# Tuning a nanobody against a DUF6968 protein

The target is a DUF6968 domain-containing protein from Sorangium cellulosum, or possibly one domain of it. The binding site is a largely hydrophobic helical surface and the strands beside it.

Target sequence: MDMHMSPRVLIRTLQMALGGSDVVCDIVVRIALPERDPVTGGDFRVLVEIGGFDEPYSRHVHGVDELQAFLAGCWLVPQILNALAPPGARLTWLGEDDLGFGASPAAAIPA

Starting nanobody: DVQLQASGGGSVQAGGSLRLSCVASQNIDSFLILGWYRQVPGSQRERVALILDDIKRYAGSVEGRFTISRDNAKNSIYLQMNNLKPEDSAVYYCRALGFGDYWGQGTQVTVSS

The predicted pose of the binder on its target:
């Protein structure tokens, strides 16, 4: 039996406006639930997929446990979007510039 | 914990070329985004170029003149700057972004008319 259901994913749809244009496009961000890395078996990863640009983008984001991988995945999305978006593009979520992916998971532990 | 050492800046006349280097103290394979930024005193730091996986992006003002690259074996990030203009004068900072967000100390580029 071929199950077309991917692992559960969390989805957020953003809107992109190009500078000087009335055109608004959807940008879809998908973040899969964490899984143990099948290649290494030692760490965890989340698949991040971004659609709506000229070409689809995807990558795995790794962490030492499920939560770290997931939080890193969420945190890296705005950086990836910024890298992929054409110059002058404005991305919004619910009409706001805050895309809602949270703050960096930077370490708070002193050196 | 990751240290980035930027170098290769200097003075050059307009139309000239420079190649900036940034050496990381640890393996750069694991970083999501590698980049170069620049800052003129009194202004915010602006993005010049970045690498996301195999994707390279450039500021519009440098497109076609600058090339970002990486050499994983040397833990190094490069910025080849051709056809330099006086408005390219700035302190250039390399950046490596992954679990942490790390910046080099900067290298001065000065382009005279």

Every structure, and every gain, loss or neutral effect, is a computational estimate. Numbering runs sequentially along each chain, not by an antibody scheme. Each design mutates the reference, the best nanobody so far. Mutated residues belong to the nanobody, and their partners to the target.

## D53I/R57I

In CDR2, D53 hydrogen-bonds to target Y57 and forms a salt bridge with R59, while the nanobody's R57 bonds to the backbone of A83. Can isoleucines replace both?

Predicted binding is greatly reduced, and no reliable pose emerges. Isoleucine can form neither side-chain bond, a likely cause.

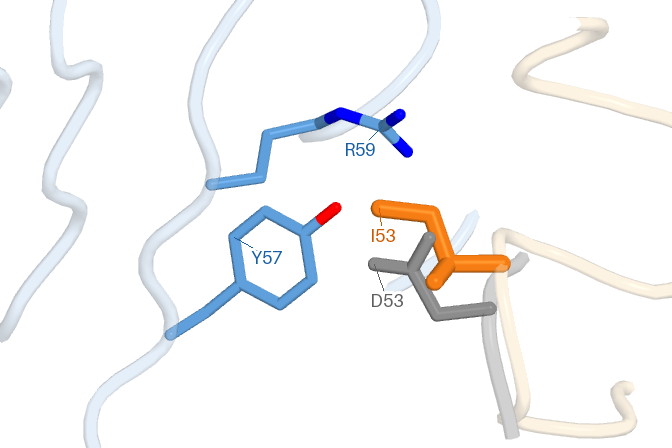
D53I overlaid on the reference pose near Y57 and R59, with the old side chain gray, the new orange and target residues blue. These views use one predicted model apiece and draw its polar contacts as dashes; some don't hold up in repeat predictions, and the text doesn't count them.

## R57D/F99I

R57 bonds to A83, and F99 in CDR3 rests against H62, G63, Q68 and A72. What happens with an acid and a smaller hydrophobe?

The pair is predicted to be very damaging, leaving the pose uncertain. Aspartate cannot donate arginine's hydrogen bond, and isoleucine may cover too little surface.

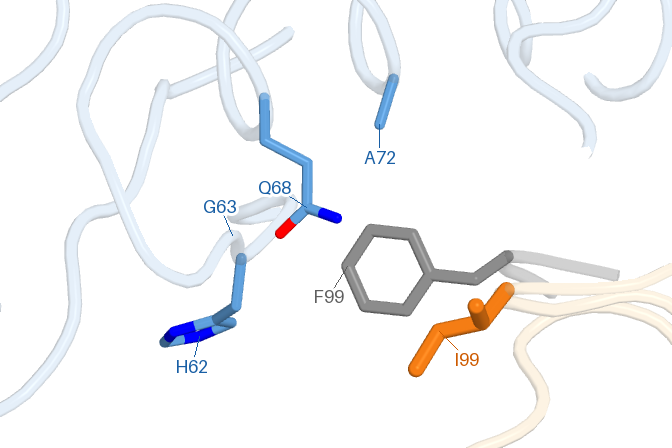
F99I overlaid on the reference pose near H62, G63, Q68 and A72.

## L32I/L97A

L32 in CDR1 touches R59, L76 and I80, and L97 in CDR3 touches W75 and Q79. Is staying nonpolar enough?

Predicted binding falls sharply, with no dependable placement. Isoleucine's earlier branch may fit poorly, or alanine may leave a gap.

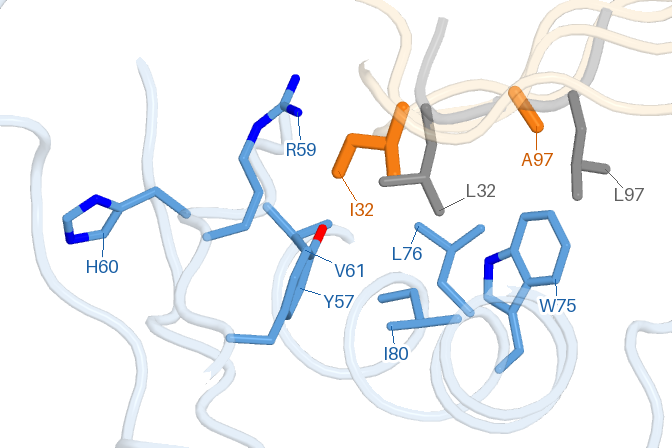
L32I/L97A with R59, W75, L76 and I80.

## D54N/F99L/G100Q

F99 lies against H62, G63, Q68 and A72, while D54 in CDR2 and G100 in CDR3 have no steady partners. How do two amides and a leucine fare?

Predicted binding is improved, and all three mutations enter the reference. L99 contacts A72, W75, L76 and I109, Q100 grazes A106, and N54 remains unengaged. Leucine may suit the helix's hydrophobic face, though its contribution is not isolated.

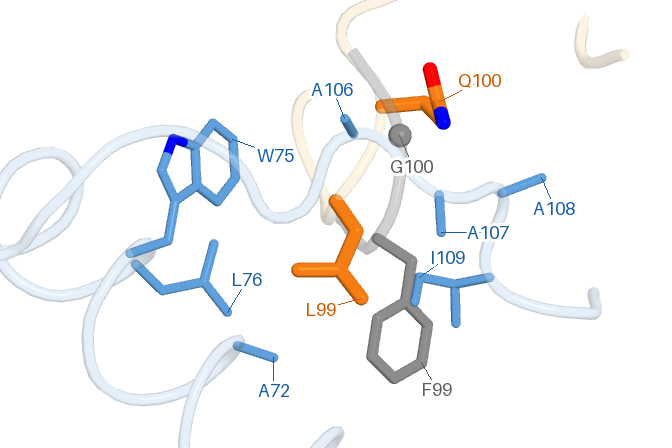
F99L/G100Q with A72, W75, L76, A106 and I109.

## L32D/L99Y

L32 meets R59, L76 and I80, and L99 meets A72, W75, L76 and I109. Could aspartate and tyrosine serve here?

The model finds no convincing pose and predicts much weaker binding. Despite the nearby R59, burying an acid against L76 and I80 is probably costly, and tyrosine may crowd its site.

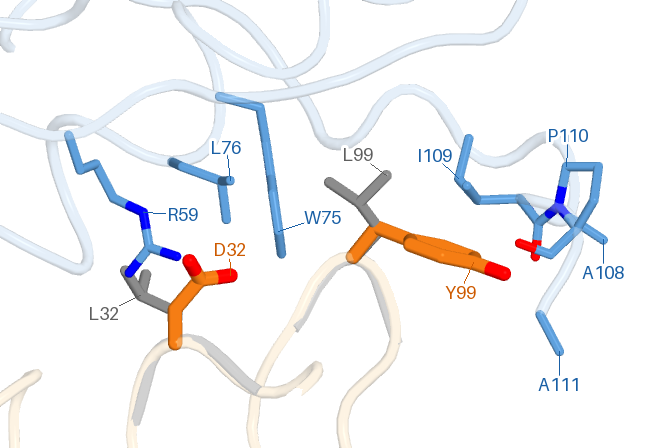
L32D/L99Y overlaid on the reference pose near R59, W75, L76 and I109.

## L52A/L97I

L52 in CDR2 covers Y57, A83 and L84, while L97 now touches only Q79. What follows from shortening one and rebranching the other?

A large loss of binding is predicted, and the complex is poorly defined. Alanine probably leaves the hydrophobic patch unfilled, although I97 may share the blame.

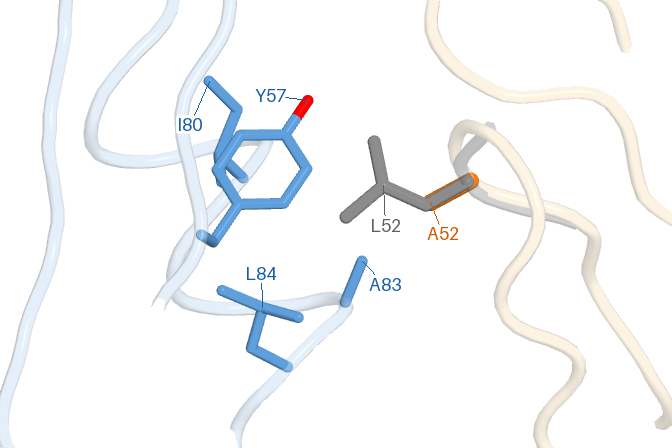
L52A overlaid on the reference pose near Y57, I80, A83 and L84.

## L32H/R57Y

L32 sits against R59, L76 and I80, and R57 now only brushes A83 and L84. Do rings suit these positions?

They are predicted to be highly damaging, with no trustworthy pose. Polar, flat histidine may be a poor substitute for leucine among aliphatic neighbors.

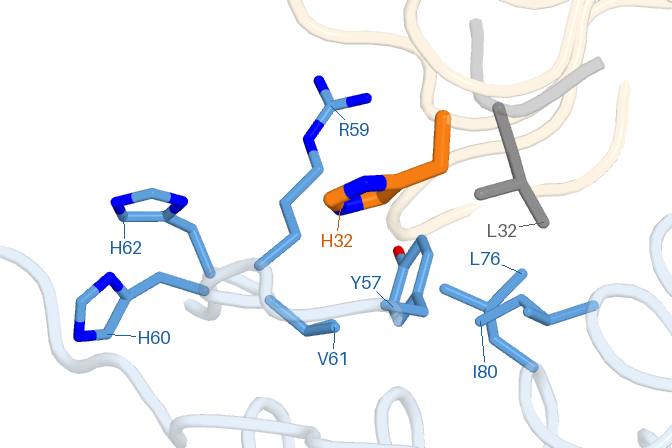
L32H with R59, L76 and I80.

## L32E/D53V

Both residues contact R59, with L32 also reaching L76 and I80, and D53 bonding to Y57. Can the negative charge move from 53 to 32?

Predicted binding drops steeply, and the pose is unresolved. The exchange removes a salt bridge and probably puts charge against hydrophobic residues.

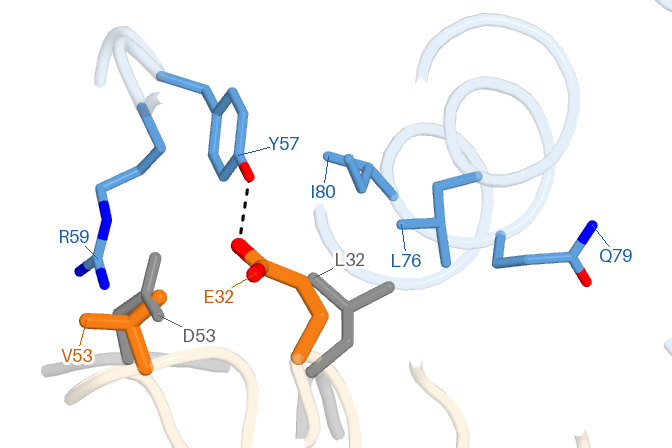
L32E/D53V with Y57, R59, L76 and I80.

## L52M/G98Y

L52 contacts Y57, A83 and L84, while G98 in CDR3 skims W75 and L76. What do longer side chains bring?

The pair is predicted to be advantageous and is carried forward. M52 keeps leucine's partners and also reaches I80, while Y98 lies against L76. Either or both may help by covering more of the helix.

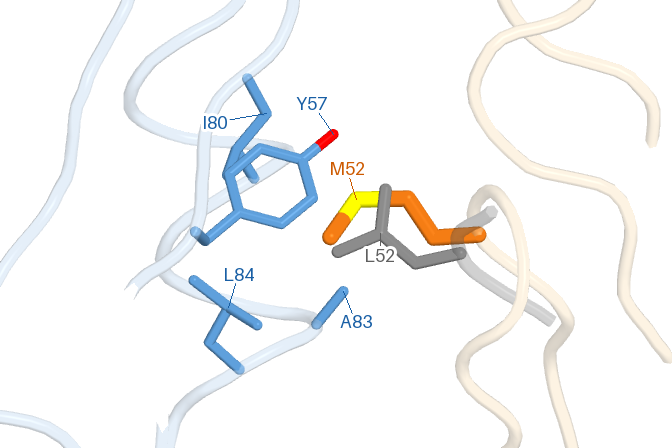
L52M with Y57, I80, A83 and L84.

## M52F/R57I

M52 touches Y57, I80, A83 and L84, and R57 again bonds to the A83 backbone. Would phenylalanine and isoleucine fit?

Predicted binding is severely reduced, with no credible arrangement. A rigid ring may not fit where methionine bends, and isoleucine forfeits the hydrogen bond.

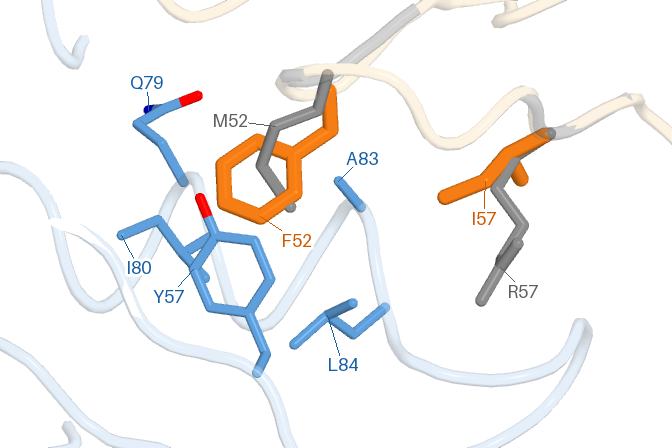
M52F/R57I overlaid on the reference pose near Y57, I80, A83 and L84.

## I33T/Y98D

I33 in CDR1 leans on Q79, and Y98 on L76. How do smaller, more polar residues compare?

Their predicted effect is strongly damaging, and the pose cannot be trusted. Both give up nonpolar surface, and aspartate seems an unsuitable neighbor for L76.

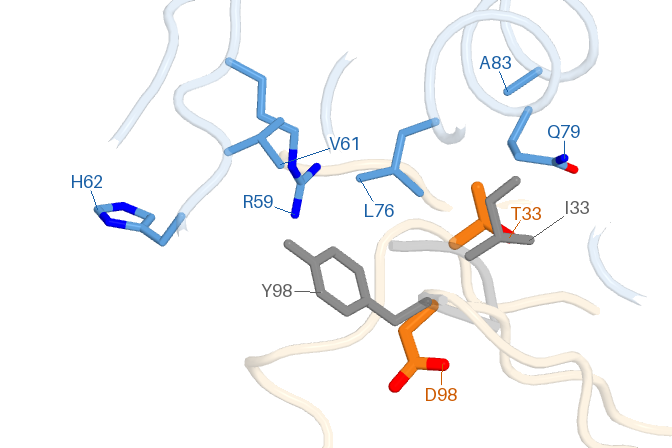
I33T/Y98D with L76 and Q79.

## I33L/R57Y

I33 contacts Q79, and R57 bonds to A83. What if one becomes its isomer and the other an aromatic?

Much poorer binding is predicted, without a settled pose. Losing arginine's bond or altering the shape at 33 could be responsible, and the contacts cannot say which.

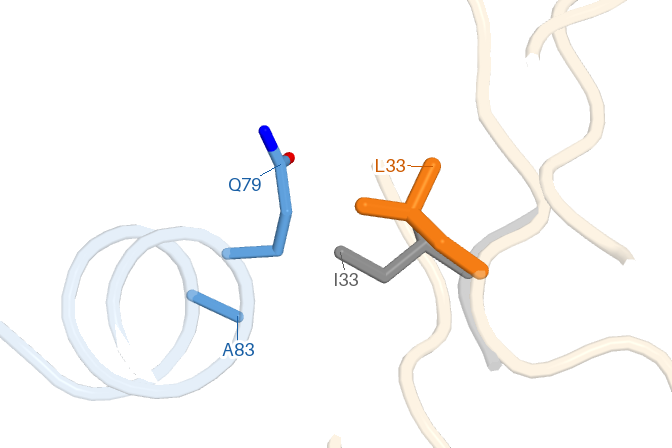
I33L overlaid on the reference pose near Q79 and A83.

## L50I/L97Q

L50 in CDR2 touches A83, and L97 touches Q79. How does the interface respond to isoleucine and glutamine?

Predicted binding is improved, making this the reference. I50 still meets A83, while Q97 hydrogen-bonds to Q79. That target residue also gains a contact with L32 and a bond to the Y98 backbone. L99 reaches S104, and framework R47 loses its bond to N82. Better pairing of Q79's amide plausibly explains the gain, though I50 may contribute.

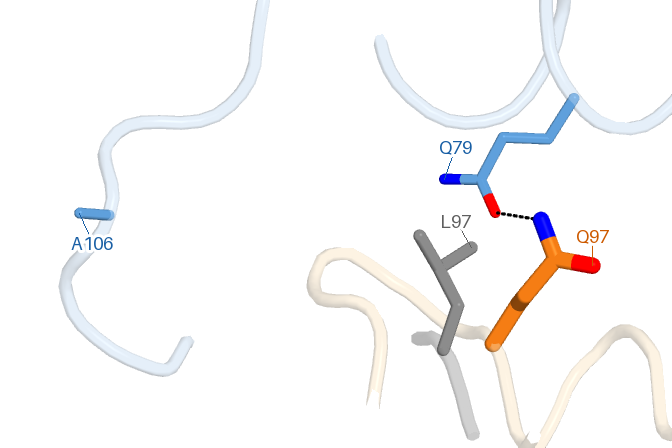
L97Q with Q79 and A106.

## I50T/I55V/L99V

I50 touches A83, I55 in CDR2 touches Y57, and L99 touches W75, L76 and S104. Can all three be trimmed?

The changes are predicted to be very damaging, and placement becomes unreliable. Shorter side chains probably loosen the packing at several points.

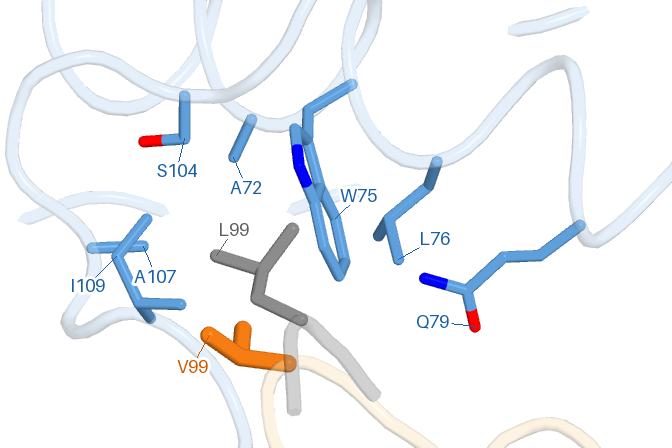
L99V with A72, W75, L76 and S104.

## I50E/L99F

I50 rests on A83, and L99 on W75, L76 and S104. What comes of adding a charge and restoring the original phenylalanine?

Predicted binding is greatly reduced. E50 has no steady partner, while F99 touches A72, W75 and A106 and bonds through its backbone to S104. R57 gains a bond to the N82 backbone, but D53's packing on Y57 and Y98's bond to Q79 disappear. Glutamate may suit A83 poorly, or the ring may shift CDR3.

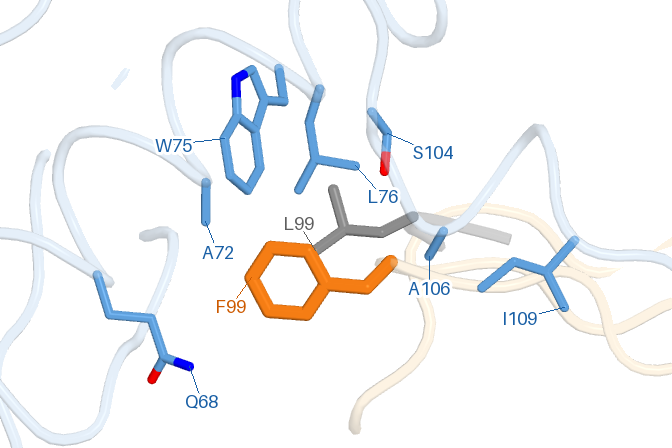
L99F with A72, W75, S104 and A106.

## L32E/I50L/Y98P

L32 contacts R59, L76, Q79 and I80, and I50 contacts A83. Y98 touches L76 and bonds through its backbone to Q79. Are glutamate, leucine and proline accommodated?

Predicted binding suffers heavily, and no clear pose remains. Leucine at 50 appeared in earlier references, so suspicion falls on the charge at 32 and on proline, which constrains the loop and lacks a backbone NH.

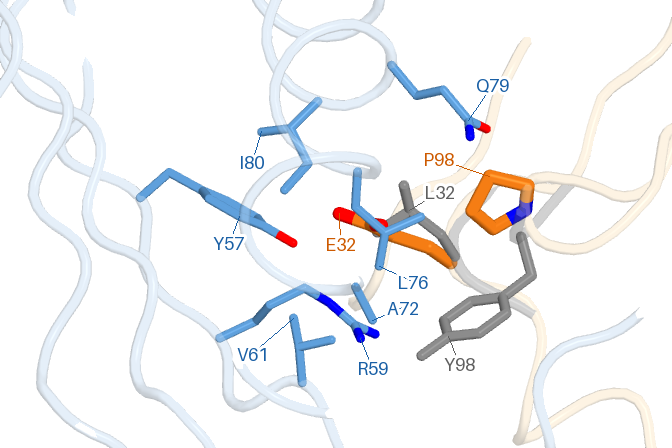
L32E/Y98P overlaid on the reference pose near R59, L76, Q79 and I80.

## M52I/Q97W/Y98G

M52 spans Y57, I80, A83 and L84, Q97 bonds to Q79, and Y98 engages L76 and Q79. Can the bulk be redistributed?

This is predicted to be severely damaging, with the pose left in doubt. Isoleucine has less reach, tryptophan may crowd Q79, and glycine gives up the ring against L76.

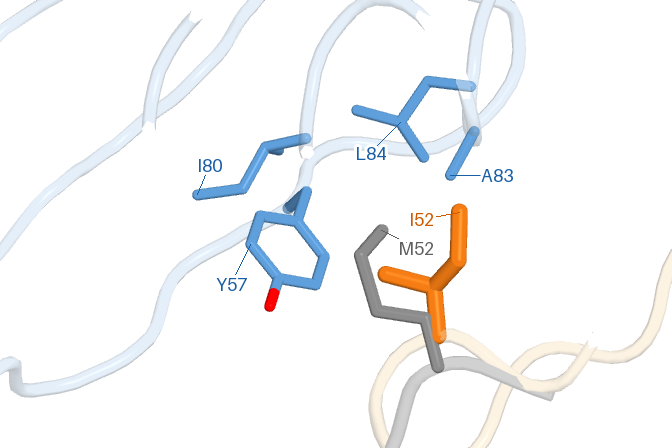
M52I overlaid on the reference pose near Y57, I80, A83 and L84.

## The resulting nanobody

The best design carries L50I/L52M/D54N/L97Q/G98Y/F99L/G100Q. Its predicted binding is greatly improved over the start, and its modelled interface is moderately confident.

Final nanobody: DVQLQASGGGSVQAGGSLRLSCVASQNIDSFLILGWYRQVPGSQRERVAIIMDNIKRYAGSVEGRFTISRDNAKNSIYLQMNNLKPEDSAVYYCRAQYLQDYWGQGTQVTVSS

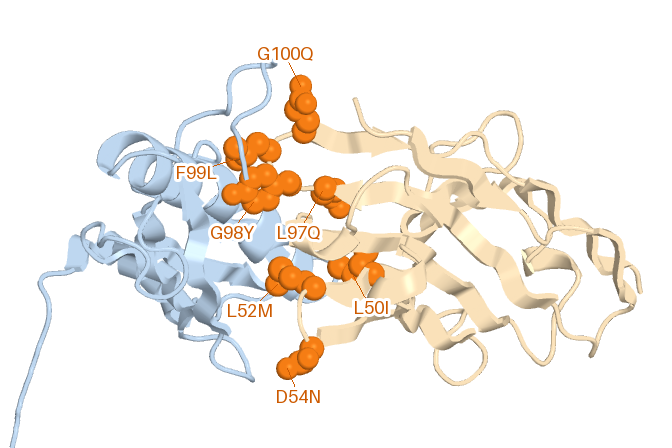
The final complex, with the target pale blue, the nanobody pale orange and mutated side chains as orange spheres.

## What this target wants

Every design changes several residues, so preferences at single positions are inferences.

The predictions favor hydrophobic coverage of the target helix: leucine at nanobody position 32 against L76 and I80, isoleucine at 33 and 50 against Q79 and A83, flexible methionine at 52 across I80 to L84, tyrosine at 98 on L76, and leucine at 99 beside W75. I55 covers target Y57, and Q100 touches A106.

They also favor matched polar partners, with D53 facing target Y57 and R59, and Q97 facing Q79. The nanobody's R57 has no steady contact in the final model, yet every design replacing it is predicted to bind far worse.

The predictions argue against charge at 32, 50 or 98, histidine at 32, hydrophobic replacements for D53, rings at 52 or 99, and shortening the side chains that cover the helix.